# Minibinder Mutations Against a SnoaL-like Domain-Containing Protein

The target is a SnoaL-like domain-containing protein from Cyanobacteriota.

Target sequence: MSKIDLVKKAFELVEANNVDDYIKGFTEDAIYKISNLDPVIGPAAIKEFAAPIMDNFTSVTHDIKNMWEQGDIVFAEMIVVYNRKDGKSFDIPALDIIEFEGDKVKKLQSFIDVSPIFA

Starting minibinder sequence: GKKNERLIFKNISDEAFKKYVRDLIEYLEERGPEGMKSTEKIREAILKVAENNPDVEVVVIEED

Here is the predicted structure of the unmutated complex.
């Protein structure tokens, strides 16, 4: 399938809070980099990073605005909608730049300012 | 305003796209959180970096 289709499926897994299946889409040495935070390396570390964050939300959804695939790179521009357990909602603009090795993500770099969702 | 706009990359080689992506990553990293606080700022970065890459053309197409 296209790498765009693989990314859309990955977003669906995040939205379903299915972290175990989500991390299967990464290479063993995958780099997961959120904005200016230190990168997270490998599927086990990615799971440990993502799972506690998701515990704060009743839902996270990806409102995809643009996608582009060329070579091994997928470009995804979106609004990520966070519904926090205290009832507050946040629409956060994001750009993901995703590099594949075969059908697995080798690097995911997300340009997103998540500071509002933790305030 | 810019409702339902799409960005289309036109006639771009894989090598030109890789260079563009590296430049875009660098630009966004240098700007930090301020460069990503709105859809407009993110799209501004996409278009600005394309202006500095002669083998890259990005076109904005309005959709309903």
């Amino acid at each position: 399938m296209s790498k765009i289709d693989l990314v859309k499926k990955a977003f669906e897994l995040v939205e379903a809070n299915n972290v175990d299946d989500y991390i299967k889409g990464f290479t063993e040495d995958a780099i997961y980099k959120i904005s200016n935070l230190d990168p997270v390396i490998g599927p086990a570390a990615i799971k440990e990073f993502a799972a506690p964050i998701m515990d704060n939300f009743t839902s996270v959804t990806h409102d995809i605005k643009n996608m582009w695939e060329q070579g091994d790179i997928v470009f995804a521009e979106m609004i990520v909608v966070y519904n926090r357990k205290d009832g507050k909602s946040f629409d956060i603009p994001a750009l993901d730049i995703i590099e594949f090795e075969g059908d697995k993500v080798k690097k995911l770099q997300s340009f997103i300012d998540v500071s509002p969702i933790f305030a | 305003g810019k409702k339902n706009e799409r960005l289309i990359f036109k006639n771009i080689s894989d090598e030109a796209f890789k260079k563009y992506v590296r430049d875009l990553i660098e630009y966004l990293e240098e700007r930090g959180p301020e460069g990503m606080k709105s859809t407009e700022k993110i799209r501004e970065a996409i278009l600005k970096v394309a202006e500095n890459n002669p083998d890259v053309e990005v076109v904005v197409i309005e959709e309903d």

No experiment stands behind what follows: the structures and the effects on binding are all computational predictions.

1. The starting design is the first incumbent. Its Phe9, on strand 1, lies against target Trp68 and Phe75; Ile25, on helix 1, meets target Ile97 and Phe111; and Arg43, on helix 3, forms a salt bridge with target Glu77. What happens when one mutant carries Phe9→Trp, Ile25→Gln and Arg43→Phe together? This mutant is predicted to bind worse than the starting design, which remains the incumbent. Trp9 keeps Trp68 but loses Phe75. Gln25 still reaches Ile97 and Phe111 and adds a hydrogen bond to target Gln109, while Phe43 has little contact with Glu77 and cannot pair with its charge. The lost salt bridge is a plausible contributor, but three mutations arrive together and the result cannot be assigned to any one of them.

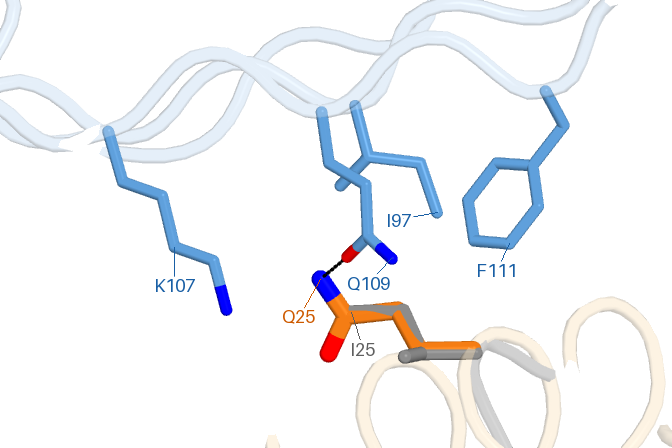
Close-up of Ile25→Gln, with the old side chain in gray, the new one in orange and target residues Ile97, Lys107, Gln109 and Phe111 in blue. Here and below, any dashes link polar atoms that lie close in one sampled model; some don't hold up in repeat predictions, and the text doesn't count them.

2. Arg6 sits on strand 1 of the binder, at the margin of the interface, with only slight contact to target Lys65 and Asn66. Does the mutation Arg6→Lys, which keeps the positive charge on a different side chain, change binding? The mutant is predicted to bind about as tightly as the incumbent, so Arg6 stays. Lys6 does gain a hydrogen bond to the backbone of Lys65. Since one positively charged side chain replaces another next to a lysine of the target, a near-neutral result is perhaps unsurprising.

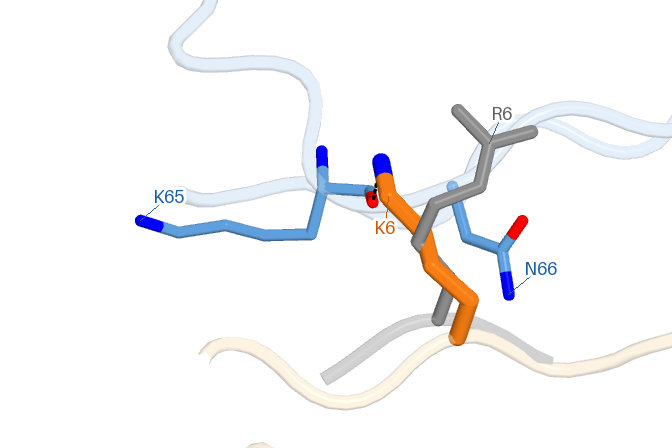
Close-up of Arg6→Lys beside target residues Lys65 and Asn66.

3. In the incumbent, Arg43 both rests against target Glu77 and forms a salt bridge with it. How much does binding depend on that charge pair, if Arg43→Ile is the only mutation? Affinity is expected to be essentially unchanged, and the incumbent keeps Arg43. Ile43 still touches Glu77 but cannot form the salt bridge. Elsewhere, binder residues Tyr20 and Val21 now meet target Phe75, while Val21 leaves Ile97. The likely reading is that the salt bridge is not essential here, perhaps because the new contacts offset its loss.

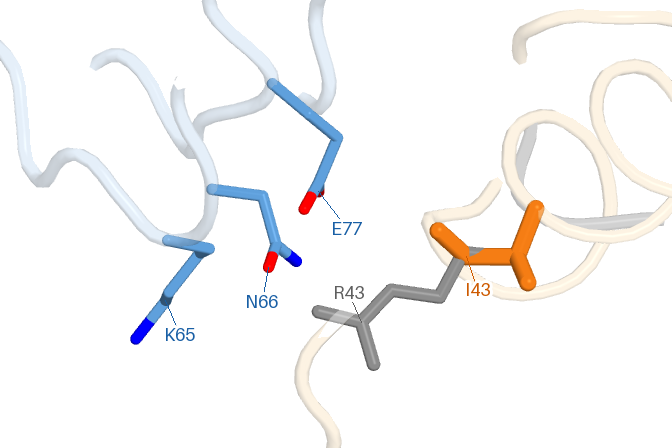
Close-up of Arg43→Ile near target residues Lys65, Asn66 and Glu77.

4. Thr39 opens helix 3 of the binder and has only faint contact with target Glu77, Ile79 and Pro93. What does a larger, wholly nonpolar side chain do here, in the single mutation Thr39→Leu? The mutant is predicted to bind more tightly, and it becomes the new incumbent, carrying Leu39 forward. Leu39 lies firmly against Lys65, Glu77, Ile79 and Pro93 of the target. The probable reason is that it buries more nonpolar surface, notably against Ile79 and Pro93. Some neighbors shift too: binder Tyr20 and Val21 meet Phe75, while Ile46 moves off it.

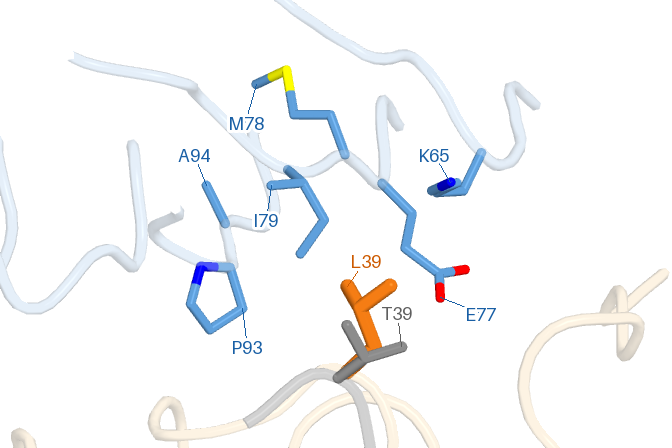
Close-up of Thr39→Leu with target residues Lys65, Glu77, Met78, Ile79, Pro93 and Ala94.

5. Three binder residues now change at once. Phe17, on helix 1, covers target Trp68, Gln70, Ile73 and Phe75; Pro33, on helix 2, touches target Asp113; and Met36, also on helix 2, meets target Phe111, Ile112 and Asp113. How does the mutant with Phe17→Leu, Pro33→Arg and Met36→Ala compare with the incumbent? It is expected to reduce affinity, and none of the three mutations is kept. Leu17 loses Trp68, and Ala36 retains only Phe111. Arg33 still touches Asp113, but no salt bridge appears. The two smaller nonpolar side chains probably cover less of the target, although the trio cannot show which change matters most.

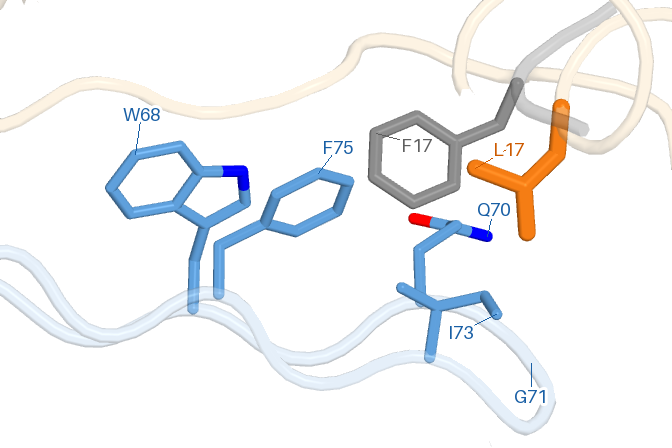
Close-up of Phe17→Leu among target residues Trp68, Gln70, Gly71, Ile73 and Phe75.

6. Leu28, on helix 1, rests against the aromatic ring of target Phe111. Can a polar side chain of roughly similar size serve there, as in Leu28→Gln? The mutant is predicted to bind more weakly, so the incumbent keeps Leu28. Gln28 still touches Phe111, and binder Glu29 gains a salt bridge with target Lys33 while giving up its hydrogen bond to Gln109. Because this mutation is tested alone, the loss follows from it. A likely cause is that a polar amide is a poorer partner than leucine for a nonpolar ring.

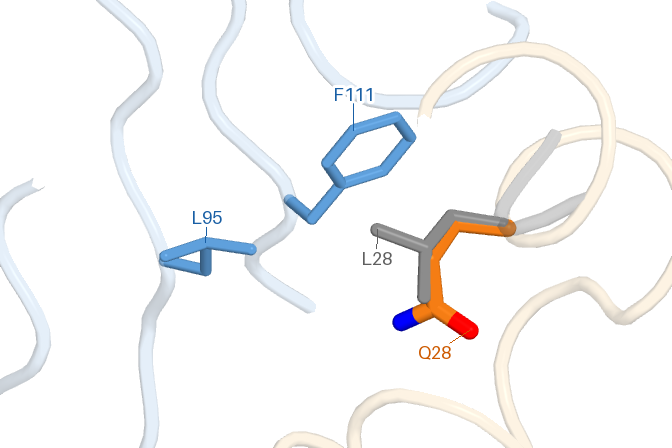
Close-up of Leu28→Gln near target residues Leu95 and Phe111.

7. Ile12 lies in the loop before helix 1, and its backbone, rather than its side chain, makes a hydrogen bond to target Gln70. Does it matter if the side chain becomes charged, through Ile12→Asp? The mutant is predicted to bind about equally well, and Ile12 remains in the incumbent. Asp12 makes no lasting contact with the target, and the backbone hydrogen bond disappears. In compensation, perhaps, neighboring Asn11 forms a hydrogen bond to Gln70, and binder Leu7 rests against Asn66. The Ile12 side chain seems to contribute little in this version of the binder.

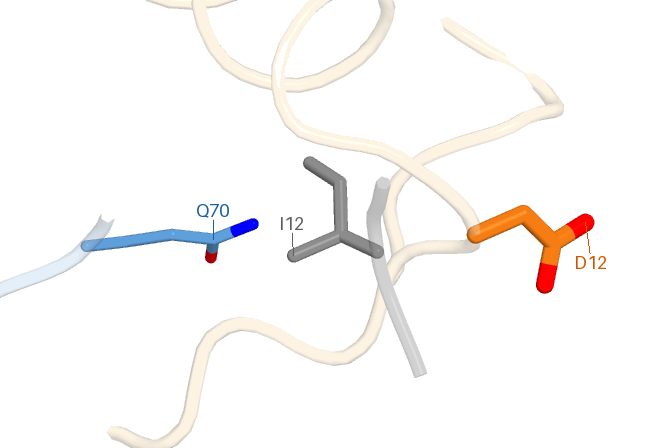
Close-up of Ile12→Asp beside target residue Gln70.

8. Ile25 touches both Ile97 and Phe111 of the target from helix 1. Is a slightly shorter nonpolar side chain enough, if Ile25→Val is made by itself? Predicted affinity is much the same, and the incumbent retains Ile25. Val25 holds on to Phe111 but no longer reaches Ile97. Meanwhile, binder Glu29 gains contact with target Asn36, including a hydrogen bond made by its own backbone. The position appears to tolerate this small reduction in size, at least when a nonpolar group still faces Phe111.

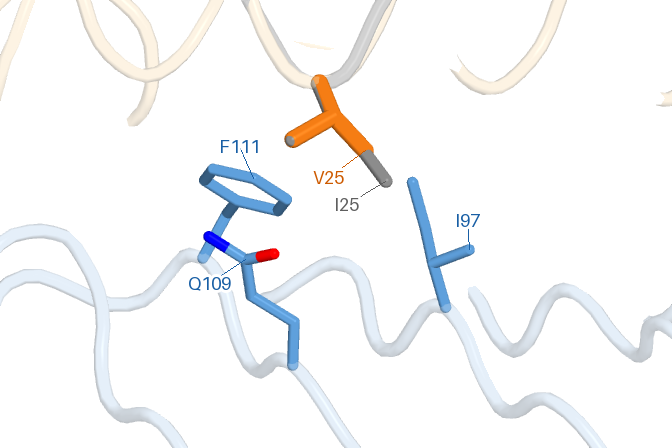
Close-up of Ile25→Val with target residues Ile97, Gln109 and Phe111.

9. Met36, on helix 2, covers target Phe111, Ile112 and Asp113. What follows when this long, flexible side chain is replaced by a compact, branched one in Met36→Val? There is little to separate the two designs: the mutant is predicted to bind about as well as the incumbent, which keeps Met36. Val36 still meets Phe111 and Ile112 but gives up Asp113. Its nonpolar contacts are therefore largely preserved, and losing reach toward a charged aspartate probably costs little.

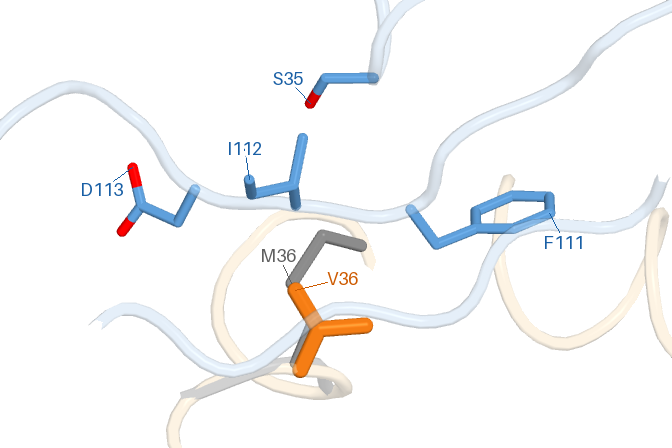
Close-up of Met36→Val near target residues Ser35, Phe111, Ile112 and Asp113.

10. Val21 is on the face of helix 1 that meets target Ile73 and Phe75. Does trimming it to a methyl group, in Val21→Ala, weaken or strengthen the interface? The mutant is predicted to bind better, so Ala21 joins Leu39 in the new incumbent. Ala21 keeps Phe75 and drops Ile73. Around it, binder Glu29 gains a salt bridge with Lys33, Ile12 now rests against Gln70, and the backbone of Leu7 exchanges a hydrogen bond to Asn66 for one to Trp68. Binder Ile8 and Phe17 both lose contact with Trp68. One possible explanation is that the smaller side chain lets the helix settle more favorably, but the contacts alone do not prove it.

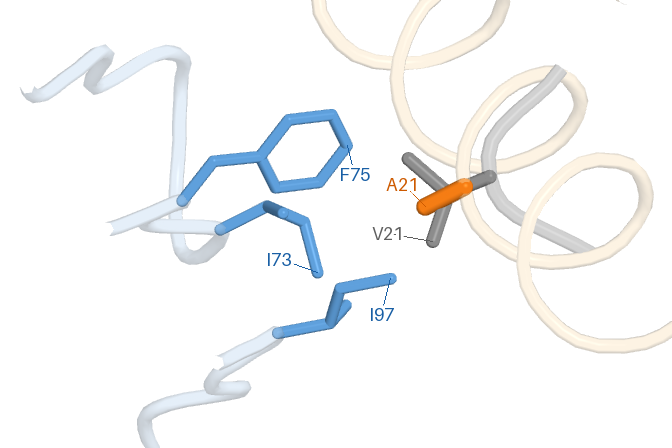
Close-up of Val21→Ala with target residues Ile73, Phe75 and Ile97.

11. In the incumbent, Phe17 touches target Gln70, Ile73 and Phe75; Leu28 rests against Phe111; and Ile42, on helix 3, meets Pro93, Ala94 and Leu95. What is the combined effect of Phe17→Gln, Leu28→Phe and Ile42→Val? The mutant is predicted to bind far more weakly, and all three mutations are dropped. Gln17 loses Ile73, and Val42 keeps only Leu95. Phe28 actually gains Leu95 while holding Phe111. Exchanging an aromatic ring for a polar amide at position 17 may be part of the problem, but the three effects cannot be separated.

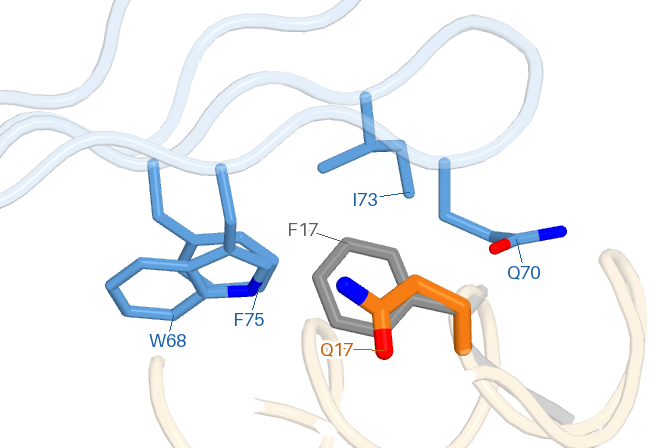
Close-up of Phe17→Gln among target residues Trp68, Gln70, Ile73 and Phe75.

12. Ile25 again meets Ile97 and Phe111, Met36 covers Phe111 and Ile112, and Ser38, in the loop before helix 3, has slight contact with target Pro93. Where does a mutant with Ile25→Thr, Met36→Phe and Ser38→Ala stand? It is expected to match the incumbent in affinity, which therefore does not change. Thr25 keeps Phe111 and loses Ile97, Phe36 extends to Asp113, and Ala38 still has only slight contact with Pro93. Gains and losses may cancel, so the result does not show that each mutation is neutral by itself.

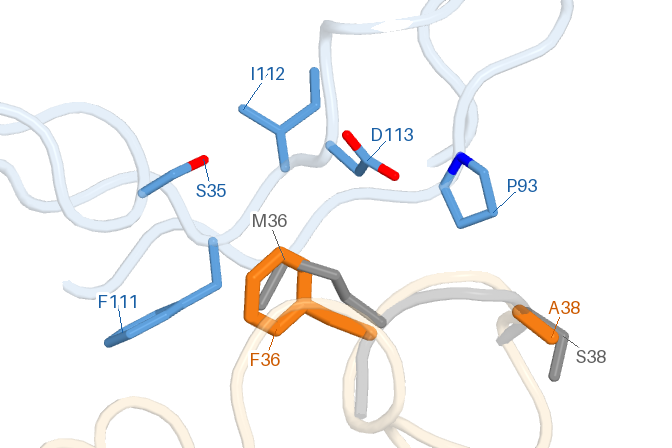
Close-up of Met36→Phe and Ser38→Ala with target residues Ser35, Pro93, Phe111, Ile112 and Asp113.

13. Ala21 now sits against target Phe75. Would a small hydroxyl group be accepted at this position, as in Ala21→Ser? The mutant is predicted to bind with nearly the same affinity, and Ala21 stays in the incumbent. Ser21 keeps the contact with Phe75 and makes no new polar contact with the target. The two side chains are close in size, which probably explains the small effect.

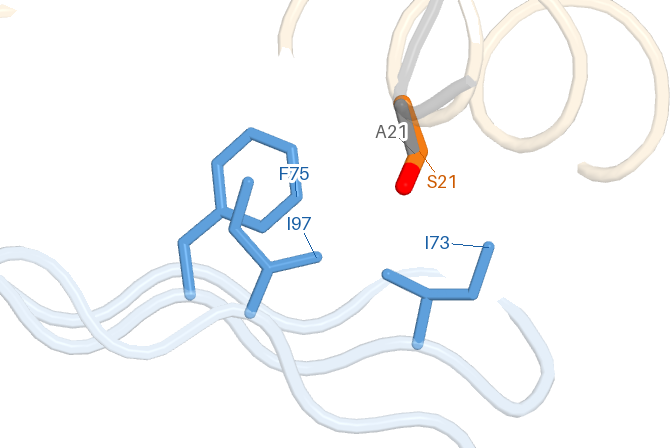
Close-up of Ala21→Ser near target residues Ile73, Phe75 and Ile97.

14. Ile8, on strand 1, only grazes target Trp68; Met36 meets Phe111 and Ile112; and Arg43 both touches Glu77 and forms a salt bridge with it. How does the mutant with Ile8→Val, Met36→Val and Arg43→Lys fare? It is predicted to bind more tightly and becomes the incumbent, so all three mutations are carried forward. Val8 still only grazes Trp68, Val36 keeps both of its partners, and Lys43 preserves the salt bridge. The backbone of Leu7 regains its hydrogen bond to Asn66 alongside the one to Trp68, while Leu39 loses Pro93. The changes are conservative, and the contacts do not clearly explain the gain or reveal which mutation supplies it.

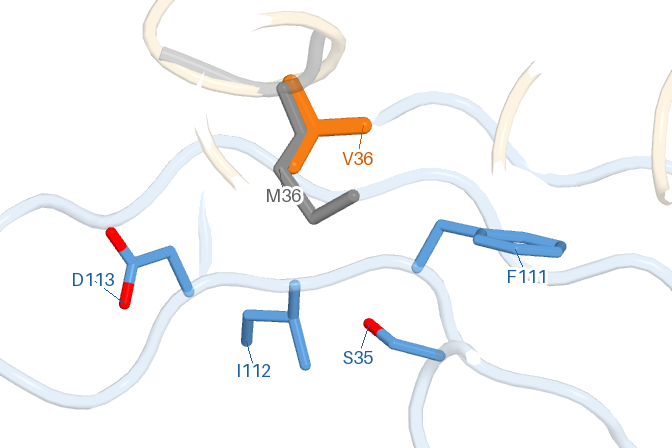
Close-up of Met36→Val with target residues Ser35, Phe111, Ile112 and Asp113.

15. Suppose three nonpolar positions all receive larger side chains: Ala21→Met, where alanine touches Phe75; Leu28→Phe, where leucine touches Phe111; and Ile42→Trp, where isoleucine meets Pro93, Ala94 and Leu95. Does more bulk mean a better interface? The mutant is predicted to bind far worse, and the incumbent is unchanged. Yet the new side chains touch more of the target: Met21 adds Ile73 and Ile97, Phe28 adds Leu95, and Trp42 adds Glu77. Crowding is a reasonable suspicion, since extra contacts do not guarantee a good fit, but the individual contributions remain unknown.

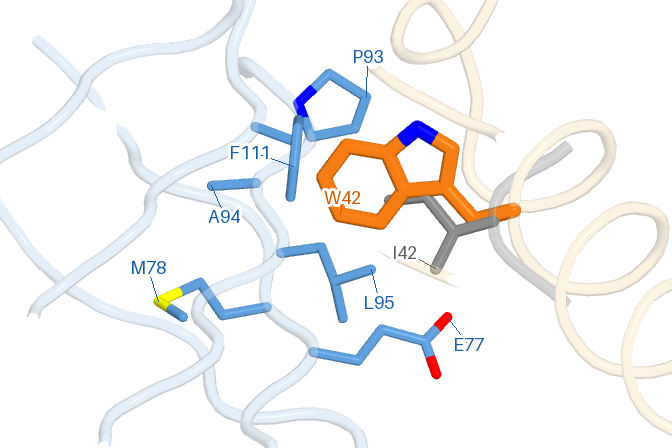
Close-up of Ile42→Trp among target residues Glu77, Met78, Pro93, Ala94, Leu95 and Phe111.

16. Phe9, on strand 1, rests against target Trp68 and Phe75. Can hydrogen bonds stand in for that aromatic contact, if Phe9→Gln is the sole mutation? Affinity is expected to fall, and the incumbent keeps Phe9. Gln9 does form hydrogen bonds, to the Gln70 side chain and to the backbone of Glu69, but it leaves both Trp68 and Phe75. Binder Asp14 also loses its contacts with target Gly71. The new polar contacts probably do not repay the loss of an aromatic side chain between two aromatic partners.

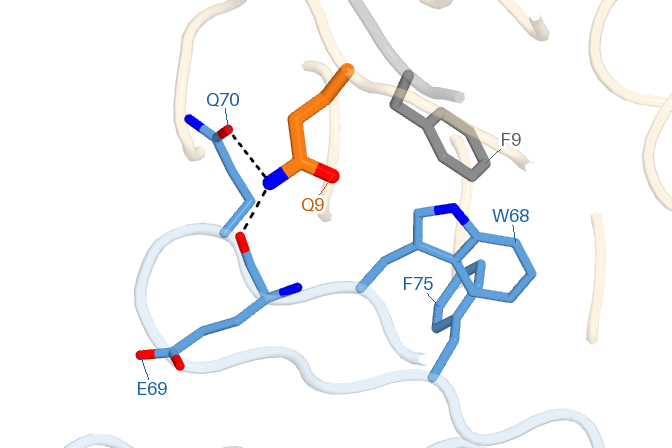
Close-up of Phe9→Gln near target residues Trp68, Glu69, Gln70 and Phe75.

17. Asp14, at the start of helix 1, makes hydrogen bonds to target Gln70 and to the backbone of Gly71. Is its negative charge needed, or does the neutral Asp14→Asn do as well? The mutant is predicted to bind about as tightly, and Asp14 remains. Asn14 reproduces every contact, including both hydrogen bonds. Neither partner is a charged group, so hydrogen-bonding ability probably matters more here than charge.

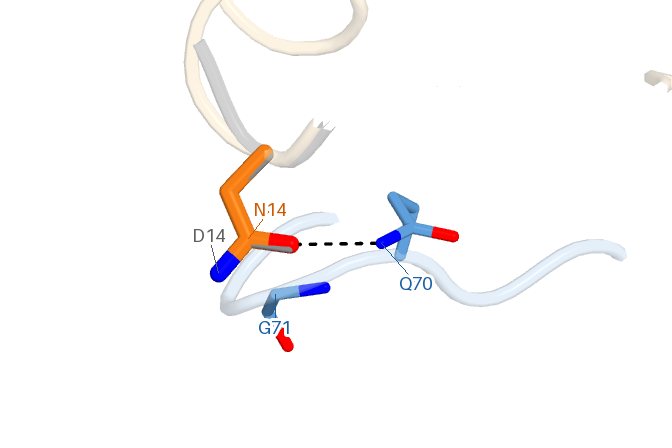
Close-up of Asp14→Asn beside target residues Gln70 and Gly71.

The best design overall is the mutant from paragraph 14. It differs from the starting design by Ile8→Val, Val21→Ala, Met36→Val, Thr39→Leu and Arg43→Lys, and is predicted to bind far more tightly than that design.

Best minibinder sequence: GKKNERLVFKNISDEAFKKYARDLIEYLEERGPEGVKSLEKIKEAILKVAENNPDVEVVVIEED

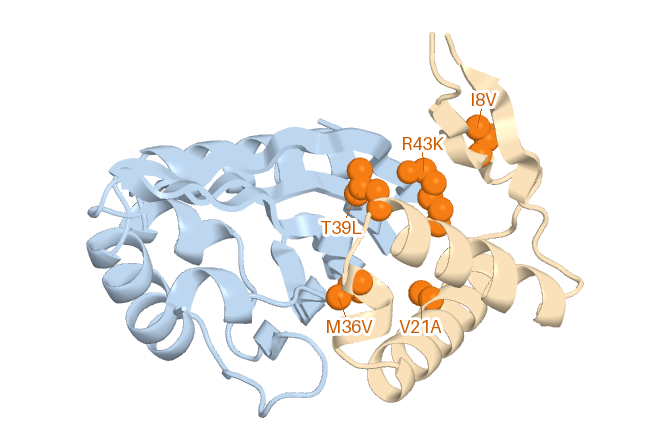
The whole final complex, with the target in pale blue, the binder in pale orange and the side chains that differ from the start shown as orange spheres.

What, then, does this target want from a binder? The predictions favor a largely nonpolar face with polar contacts around it. At position 9, phenylalanine suits target Trp68 and Phe75; glutamine alone is predicted to weaken binding, and tryptophan appears only in a weaker triple mutant. At position 28, leucine suits Phe111, and glutamine is a poor substitute. Phenylalanine there occurs in two much weaker combinations, which is a caution rather than proof.

Position 39 favors leucine over threonine, and position 21 favors a small side chain: alanine improves on valine, and serine matches alanine. Keeping Phe17 and Ile42 is prudent, though their replacements are tested only in combinations. Positions 25 and 36 are more forgiving. Valine is tolerated at both, while alanine at 36 and glutamine at 25 appear only in weaker trios.

Among the polar contacts, a positive charge at position 43 can pair with target Glu77, but isoleucine alone is nearly neutral, so the salt bridge looks useful rather than essential. At position 14, either aspartate or asparagine can supply the hydrogen bonds to Gln70 and Gly71. The predictions advise against trading buried nonpolar contact for polar groups, and against assuming that a larger side chain, or a longer list of contacts, means tighter binding.